The target is 4-carboxymuconolactone decarboxylase from Betaproteobacteria.

Target sequence: MTILNLPRTARGRRRRDWGKSSSAKRRREDAGRVASVPNRNPLRPLHSEQESSMSEADREQGKARRTQVMGDAFVERAMSDLDGFSRPLQDWLNEHAWGSTWRRGGIDLKTRSLCTCAMLAALGRGHELKGHIRGALNNGASLIEIREVLLHSALYAGAPAAVEAFRHAREVIDALALDAPDDGA

Starting minibinder sequence: MSIDQILVLLYDVVIMSGEGDPETFEQAAAYLWEKAKNEDIKTKEEAKAFVEEAFEEFKALRAAQ

Backbone model:
Amino acid sequence: MTILNLPRTARGRRRRDWGKSSSAKRRREDAGRVASVPNRNPLRPLHSEQESSMSEADREQGKARRTQVMGDAFVERAMSDLDGFSRPLQDWLNEHAWGSTWRRGGIDLKTRSLCTCAMLAALGRGHELKGHIRGALNNGASLIEIREVLLHSALYAGAPAAVEAFRHAREVIDALALDAPDDGA
Amino acid sequence: MSIDQILVLLYDVVIMSGEGDPETFEQAAAYLWEKAKNEDIKTKEEAKAFVEEAFEEFKALRAAQ
């Protein structure tokens, strides 16, 4: 029965982090610019039209880059069911994270995704790390490259953070039915 | 394009369809694997189109059962 030899016996097994969860709706990214700014700055226009126009363009271009890196489903979930509490964070992320360094070309998107994975592993941001591991794969990173980046992070961020990062990477591997690397390393 | 990149695209497509349960993904991945193993897909745009078409075919086959 050759059909029984489909890749990996883990196929079809339920996995803890299958994409039905609220992961795309989690609001754990820093919202560093939230302060309501009264008219204390005399250089600021009374009617922030100039800032609004620039912010809108950066926000739209950032959203496009976010989609390119993280995929349609990630962005759809992030932008779904927003209300007055949650929308400012998502607008901020599109404008200031995805509309800034993610739009620069000094390193390619794959390299930038791998750097992001290392930083999130070091910070212990496992939920965000899982999303960015998918993003790194989407940008052409191999599981070997992701493994090496997370392993190297242990040298500078400490073994406990790397152990947790590998645990989260395993969840992504399982959710995507990926085969583990077999490179003899 | 690696099969891993194609599977990430399929994951995205399955989630966007509203049918994002693990069993549907596993079955769709098995179908896609059979279609992809003899393909030379070079760009992400080609891969996305391939995945979208394969998932529609999979759904049609499943609905016919």

All structures and mutational effects described here come from computation, not from experiment.

The first mutant carries Lys44Tyr, in a binder loop where the lysine hydrogen-bonds to target Asn138 and to the backbone of target Gln68. Predicted affinity falls relative to the starting design, which remains the current lead. The mutant cannot be placed reliably on the target, so the contacts of the tyrosine are unknown. A rigid aromatic ring probably cannot reproduce the hydrogen bonds made by the amine of a long, flexible lysine.

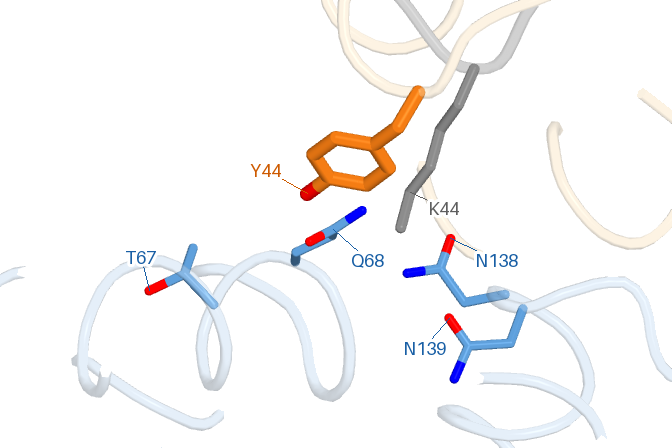
Lys44Tyr is shown with the old side chain in gray, the new one in orange, and target Thr67, Gln68, Asn138 and Asn139 in blue. Dashes in these pictures mark polar contacts in a single prediction; the discussion ignores those that don't recur across predictions.

Gly20Tyr adds a large side chain at a binder loop position that only grazes target Trp18. Applied to the current lead, it is predicted to favor binding, and it is carried forward. Tyr20 hydrogen-bonds to the backbone of target Ala175. The binder also shifts, and its Gln5 and Lys44 gain hydrogen bonds to the backbone of target Asn138. The tyrosine seems to supply an anchor beyond the reach of glycine, although the bonds gained elsewhere may contribute.

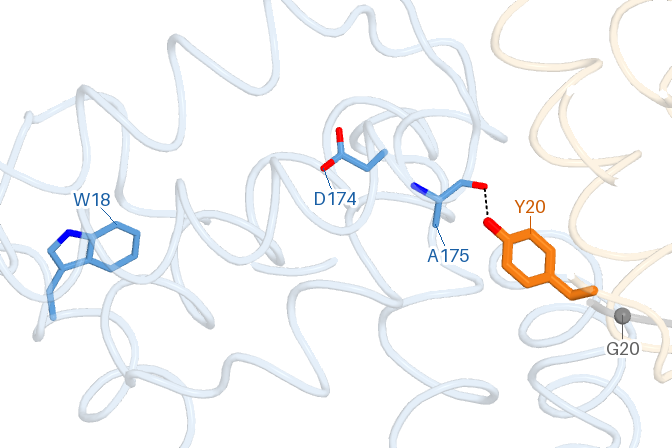
Gly20Tyr is shown with target Trp18, Asp174 and Ala175.

Tyr20Phe removes the hydroxyl from the binder tyrosine that bonds to the backbone of target Ala175. This mutant is expected to bind worse than the current lead and is set aside. Phe20 makes no lasting contact with the target, and in the shifted complex binder Lys44 loses its bond to the backbone of target Asn138. Because the ring is preserved, the comparison suggests that the hydroxyl is an important part of what tyrosine offers.

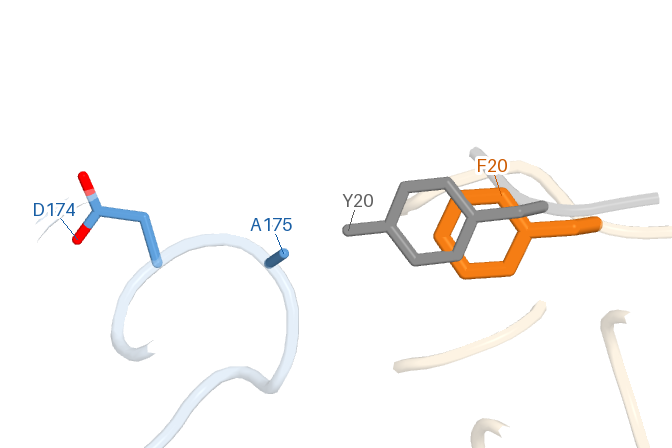
Tyr20Phe is shown with target Asp174 and Ala175.

Tyr20Leu replaces the same partner of target Ala175 with a shorter, branched aliphatic residue. Computed affinity is greatly diminished versus the current lead, so Tyr20 stays. No dependable binding geometry emerges. Leucine lacks the ring as well as the hydroxyl, so its larger penalty may mean that the length and shape of tyrosine also matter.

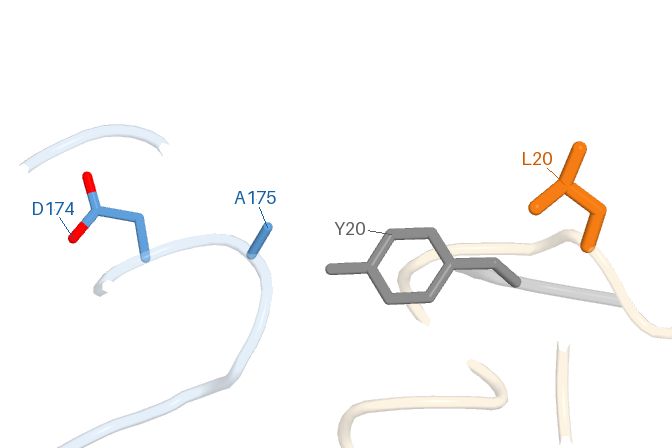
Tyr20Leu is shown beside target Asp174 and Ala175.

Val13Tyr alters a position in the binder's first helix that has no consistent contact with the target. The mutation is predicted to leave the binder better able to bind, and it joins Gly20Tyr in the current lead. Tyr13 makes no consistent target contact either, while the binder shifts and its Lys44 loses the bond to the backbone of target Asn138. The contacts do not explain the gain, though an indirect effect on the binder's shape is possible.

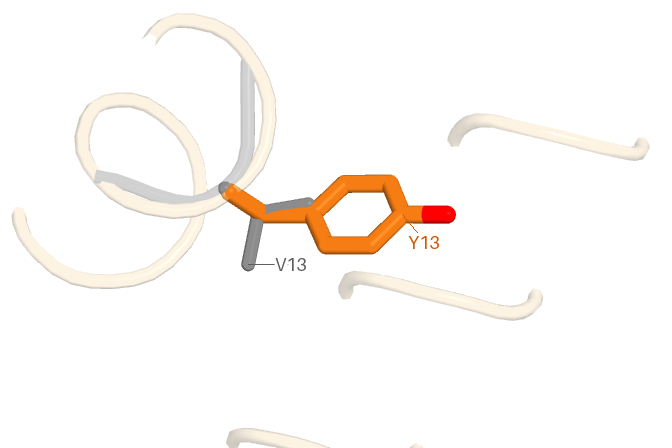
Val13Tyr is shown, with no target residue near enough to be drawn.

Ala29Trp lies in the binder's second helix, where alanine brushes against target Ala177. Modelled binding drops sharply with this mutation, and the current lead is unchanged. The mutant has no well-defined position on the target. A site already close to the target with only a methyl group may have no room for an indole, or the added bulk may disturb the binder's own packing.

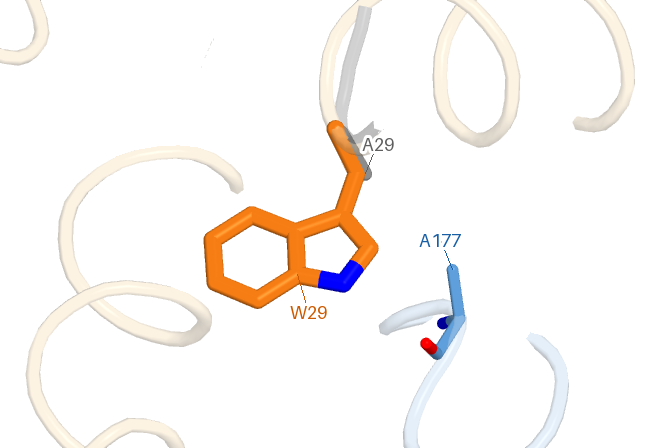
The Ala29Trp mutant is laid onto the current lead's pose, with target Ala177 drawn.

Phe25Met, also in the second helix, replaces a binder ring that rests against target Leu176 and Ala177. Predicted affinity stays about level with that of the current lead, which keeps Phe25. The mutant sits differently on the target, with Met25 still against target Leu176 but no longer against Ala177. A flexible hydrophobic side chain appears able to stand in for the ring, although the altered arrangement makes the comparison less direct.

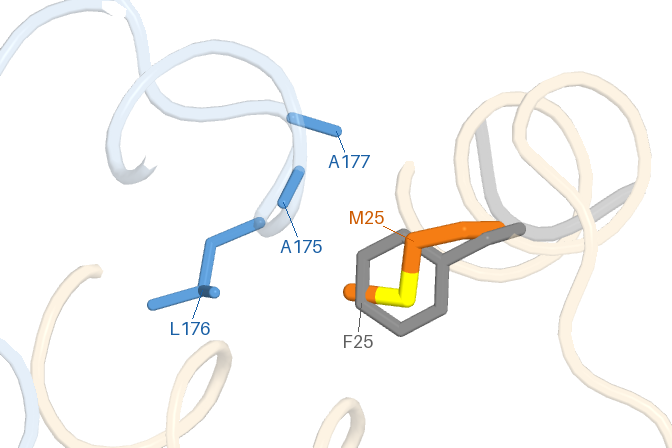
Phe25Met is shown with target Ala175, Leu176 and Ala177, with the old binder laid onto the new pose.

Ile15His changes a residue in the binder's first helix that lies against target Ala73. Applied to the current lead, it is computed to disfavor binding and is not kept. The binder shifts, leaving His15 in only marginal contact with target Ala73. The small nonpolar surface of an alanine is probably better matched by isoleucine than by a flat, polar imidazole.

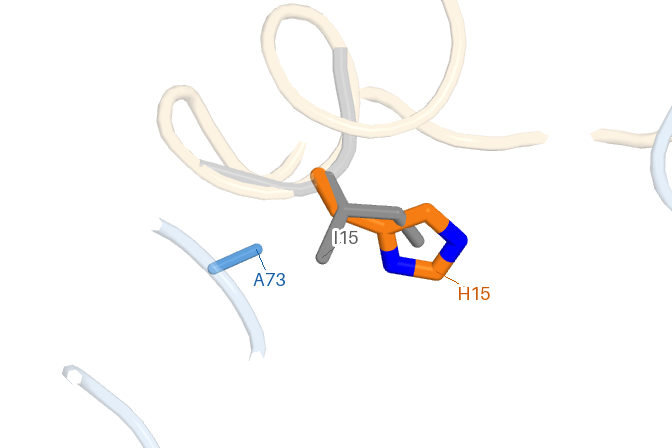
Ile15His is shown with target Ala73, with the old binder superimposed on the new pose.

Asp12Leu affects a first-helix binder residue that nestles against target Gly71, Asp72 and Ala73 and hydrogen-bonds to the backbone of the latter two, despite the nearby negative charge of Asp72. The mutant is expected to bind far worse than the current lead, so Asp12 remains. Modelling yields no trustworthy complex. Leucine removes the like-charge pairing but has no side-chain acceptor for backbone amides, which suggests that the hydrogen bonds are worth more than the repulsion costs.

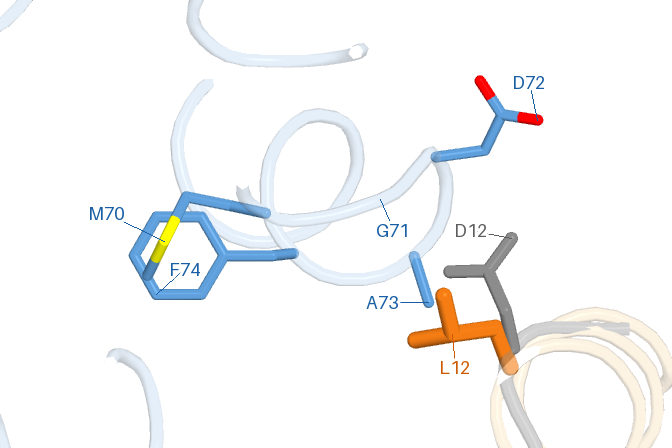
The Asp12Leu mutant is laid onto the current lead's pose, with target Met70 through Phe74 drawn.

Asp12Pro puts proline in place of the same binder aspartate, the partner of the backbone at target Asp72 and Ala73. Predicted affinity is greatly diminished versus the current lead, and the mutation is dropped. Its position on the target is again uncertain. Like leucine, proline cannot replace the carboxylate's hydrogen bonds, which is the simplest shared explanation. It may also distort the first helix.

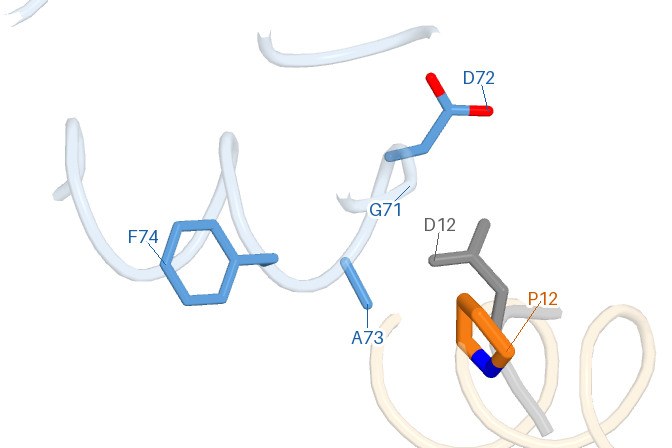
The Asp12Pro mutant is laid onto the current lead's pose, with target Gly71 through Phe74 drawn.

Leu61Lys introduces a positive charge in the binder's third helix, where leucine has no regular contact with the target. The mutation is predicted to leave the binder about as able to bind as before, and the current lead keeps Leu61. The binder shifts, but Lys61 finds no steady partner on the target. The position probably tolerates the change because it lies outside the interface.

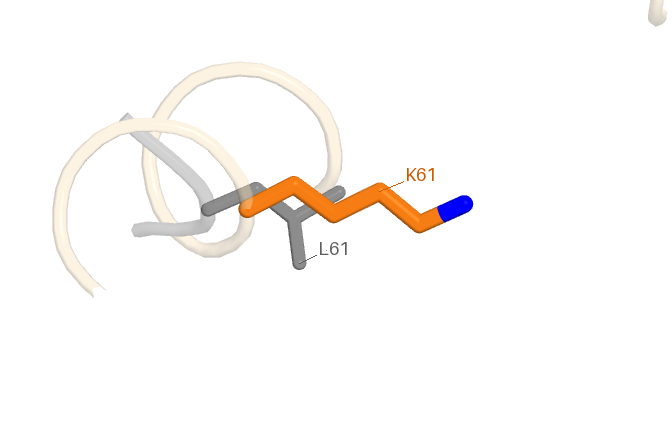
Leu61Lys is shown, with no target residue close enough to appear.

Met16Gln substitutes an amide for a methionine in the binder's first helix that lies across target Asp72, Ala73 and Glu76. Computed binding drops steeply relative to the current lead, and Met16 is retained. In the shifted complex, Gln16 still touches target Ala73 and forms a hydrogen bond to Glu76, but the packing against Asp72 and Glu76 is lost. The new bond, which must compete with water, probably cannot repay the loss of methionine's broader nonpolar contact.

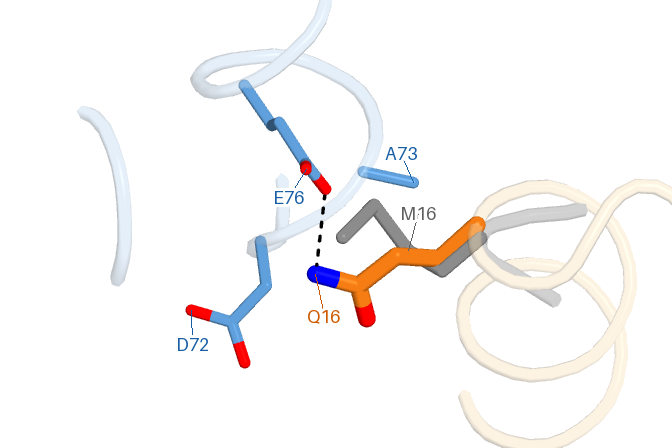
Met16Gln is shown with target Asp72, Ala73 and Glu76, with the old binder laid onto the new pose.

Glu26Leu removes a charge from the binder's second helix, where glutamate makes only glancing contact with target Ala177. Predicted affinity falls far below that of the current lead, which keeps Glu26. No reliable placement is found for the mutant. So slight an original contact does not account for so large a loss, and the cause remains unclear.

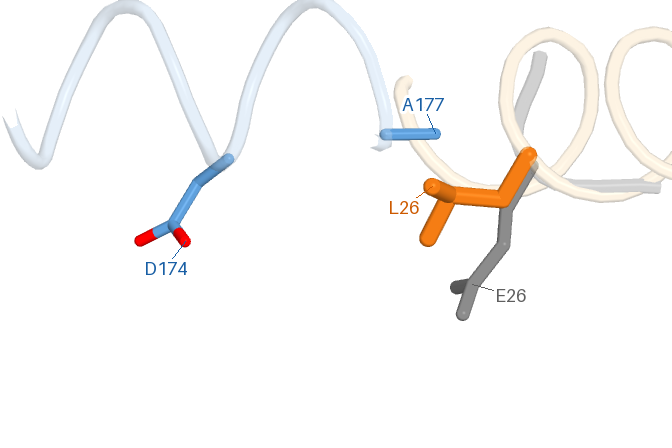
The Glu26Leu mutant is laid onto the current lead's pose, with target Asp174 and Ala177 drawn.

Met16Asn places a short amide where the binder's methionine spans target Asp72, Ala73 and Glu76. Applied to the current lead, it is predicted to disfavor binding strongly and is not carried forward. The binder shifts, and Asn16, like glutamine, touches target Ala73 and hydrogen-bonds to Glu76. Two amides of different length thus behave alike, which supports the inference that this site depends more on methionine's packing than on a polar bond.

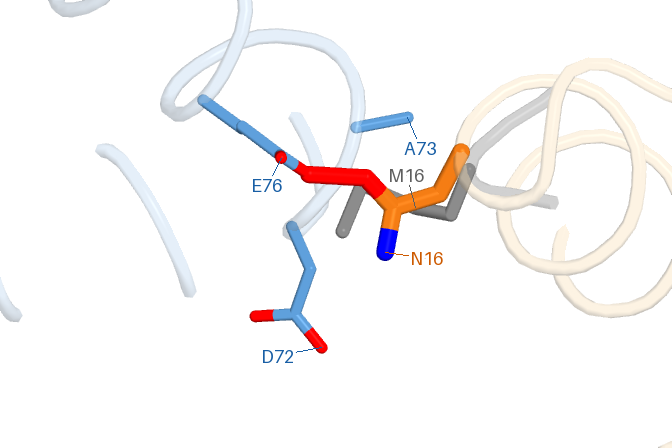
Met16Asn is shown with target Asp72, Ala73 and Glu76.

Trp33Arg changes a residue in the binder's second helix that touches target Pro7 in the starting design but has no stable target contact in the current lead. This mutant is expected to bind far better, and it becomes the current lead. With a shift of the binder, Arg33 hydrogen-bonds to the backbone of target Ala177 and forms a salt bridge with target Asp179. Its long, positively charged side chain probably suits a loop that offers both a backbone carbonyl and a carboxylate.

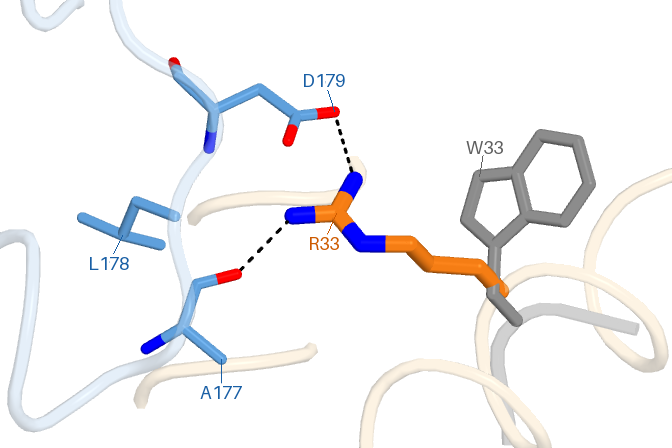
Trp33Arg is shown with target Ala177, Leu178 and Asp179.

The best design of the series combines Val13Tyr, Gly20Tyr and Trp33Arg. It is predicted to bind far better than the starting design, and its interface is modelled with confidence.

Final sequence: MSIDQILVLLYDYVIMSGEYDPETFEQAAAYLREKAKNEDIKTKEEAKAFVEEAFEEFKALRAAQ

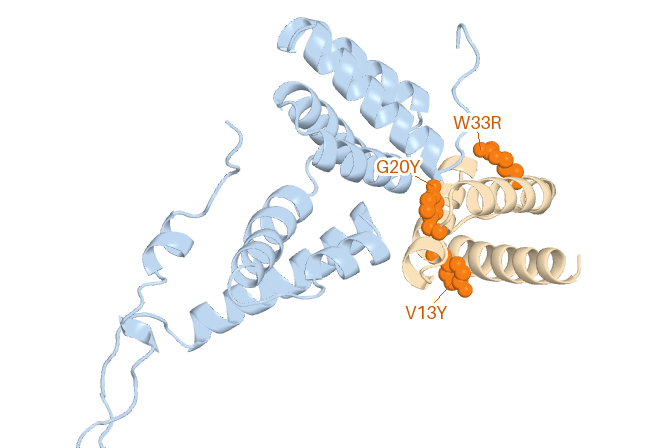
The whole final complex is shown with the target in pale blue, the binder in pale orange, and the side chains that differ from the start as orange spheres.

Overall, the predictions favor a binder that engages both the Ala175 to Asp179 and the Gly71 to Glu76 stretches of the target. Along the first, they favor long side chains that reach polar groups: tyrosine at binder position 20 for the backbone of target Ala175, and arginine at 33 for target Ala177 and Asp179. A hydrophobic residue at 25, either phenylalanine or methionine, covers target Leu176. Along the second, they favor aspartate at binder position 12 to accept backbone hydrogen bonds, with isoleucine at 15 and methionine at 16 for packing around target Ala73. Lysine is preferred at binder position 44, beside target Asn138, and tyrosine at 13 for reasons the contacts do not reveal. Binder Asp4, Gln5, Leu7, Val8, Tyr11 and Lys48 also contact the target, but no mutant tests them.

The predictions argue against removing the hydroxyl at binder position 20, giving up Asp12 merely because it sits near a like charge, or trading the packing at 15 and 16 for polar groups, even when a hydrogen bond forms. They also disfavor tyrosine at 44, tryptophan at 29 and leucine at 26, the last two showing that a residue with little target contact is not necessarily free to change.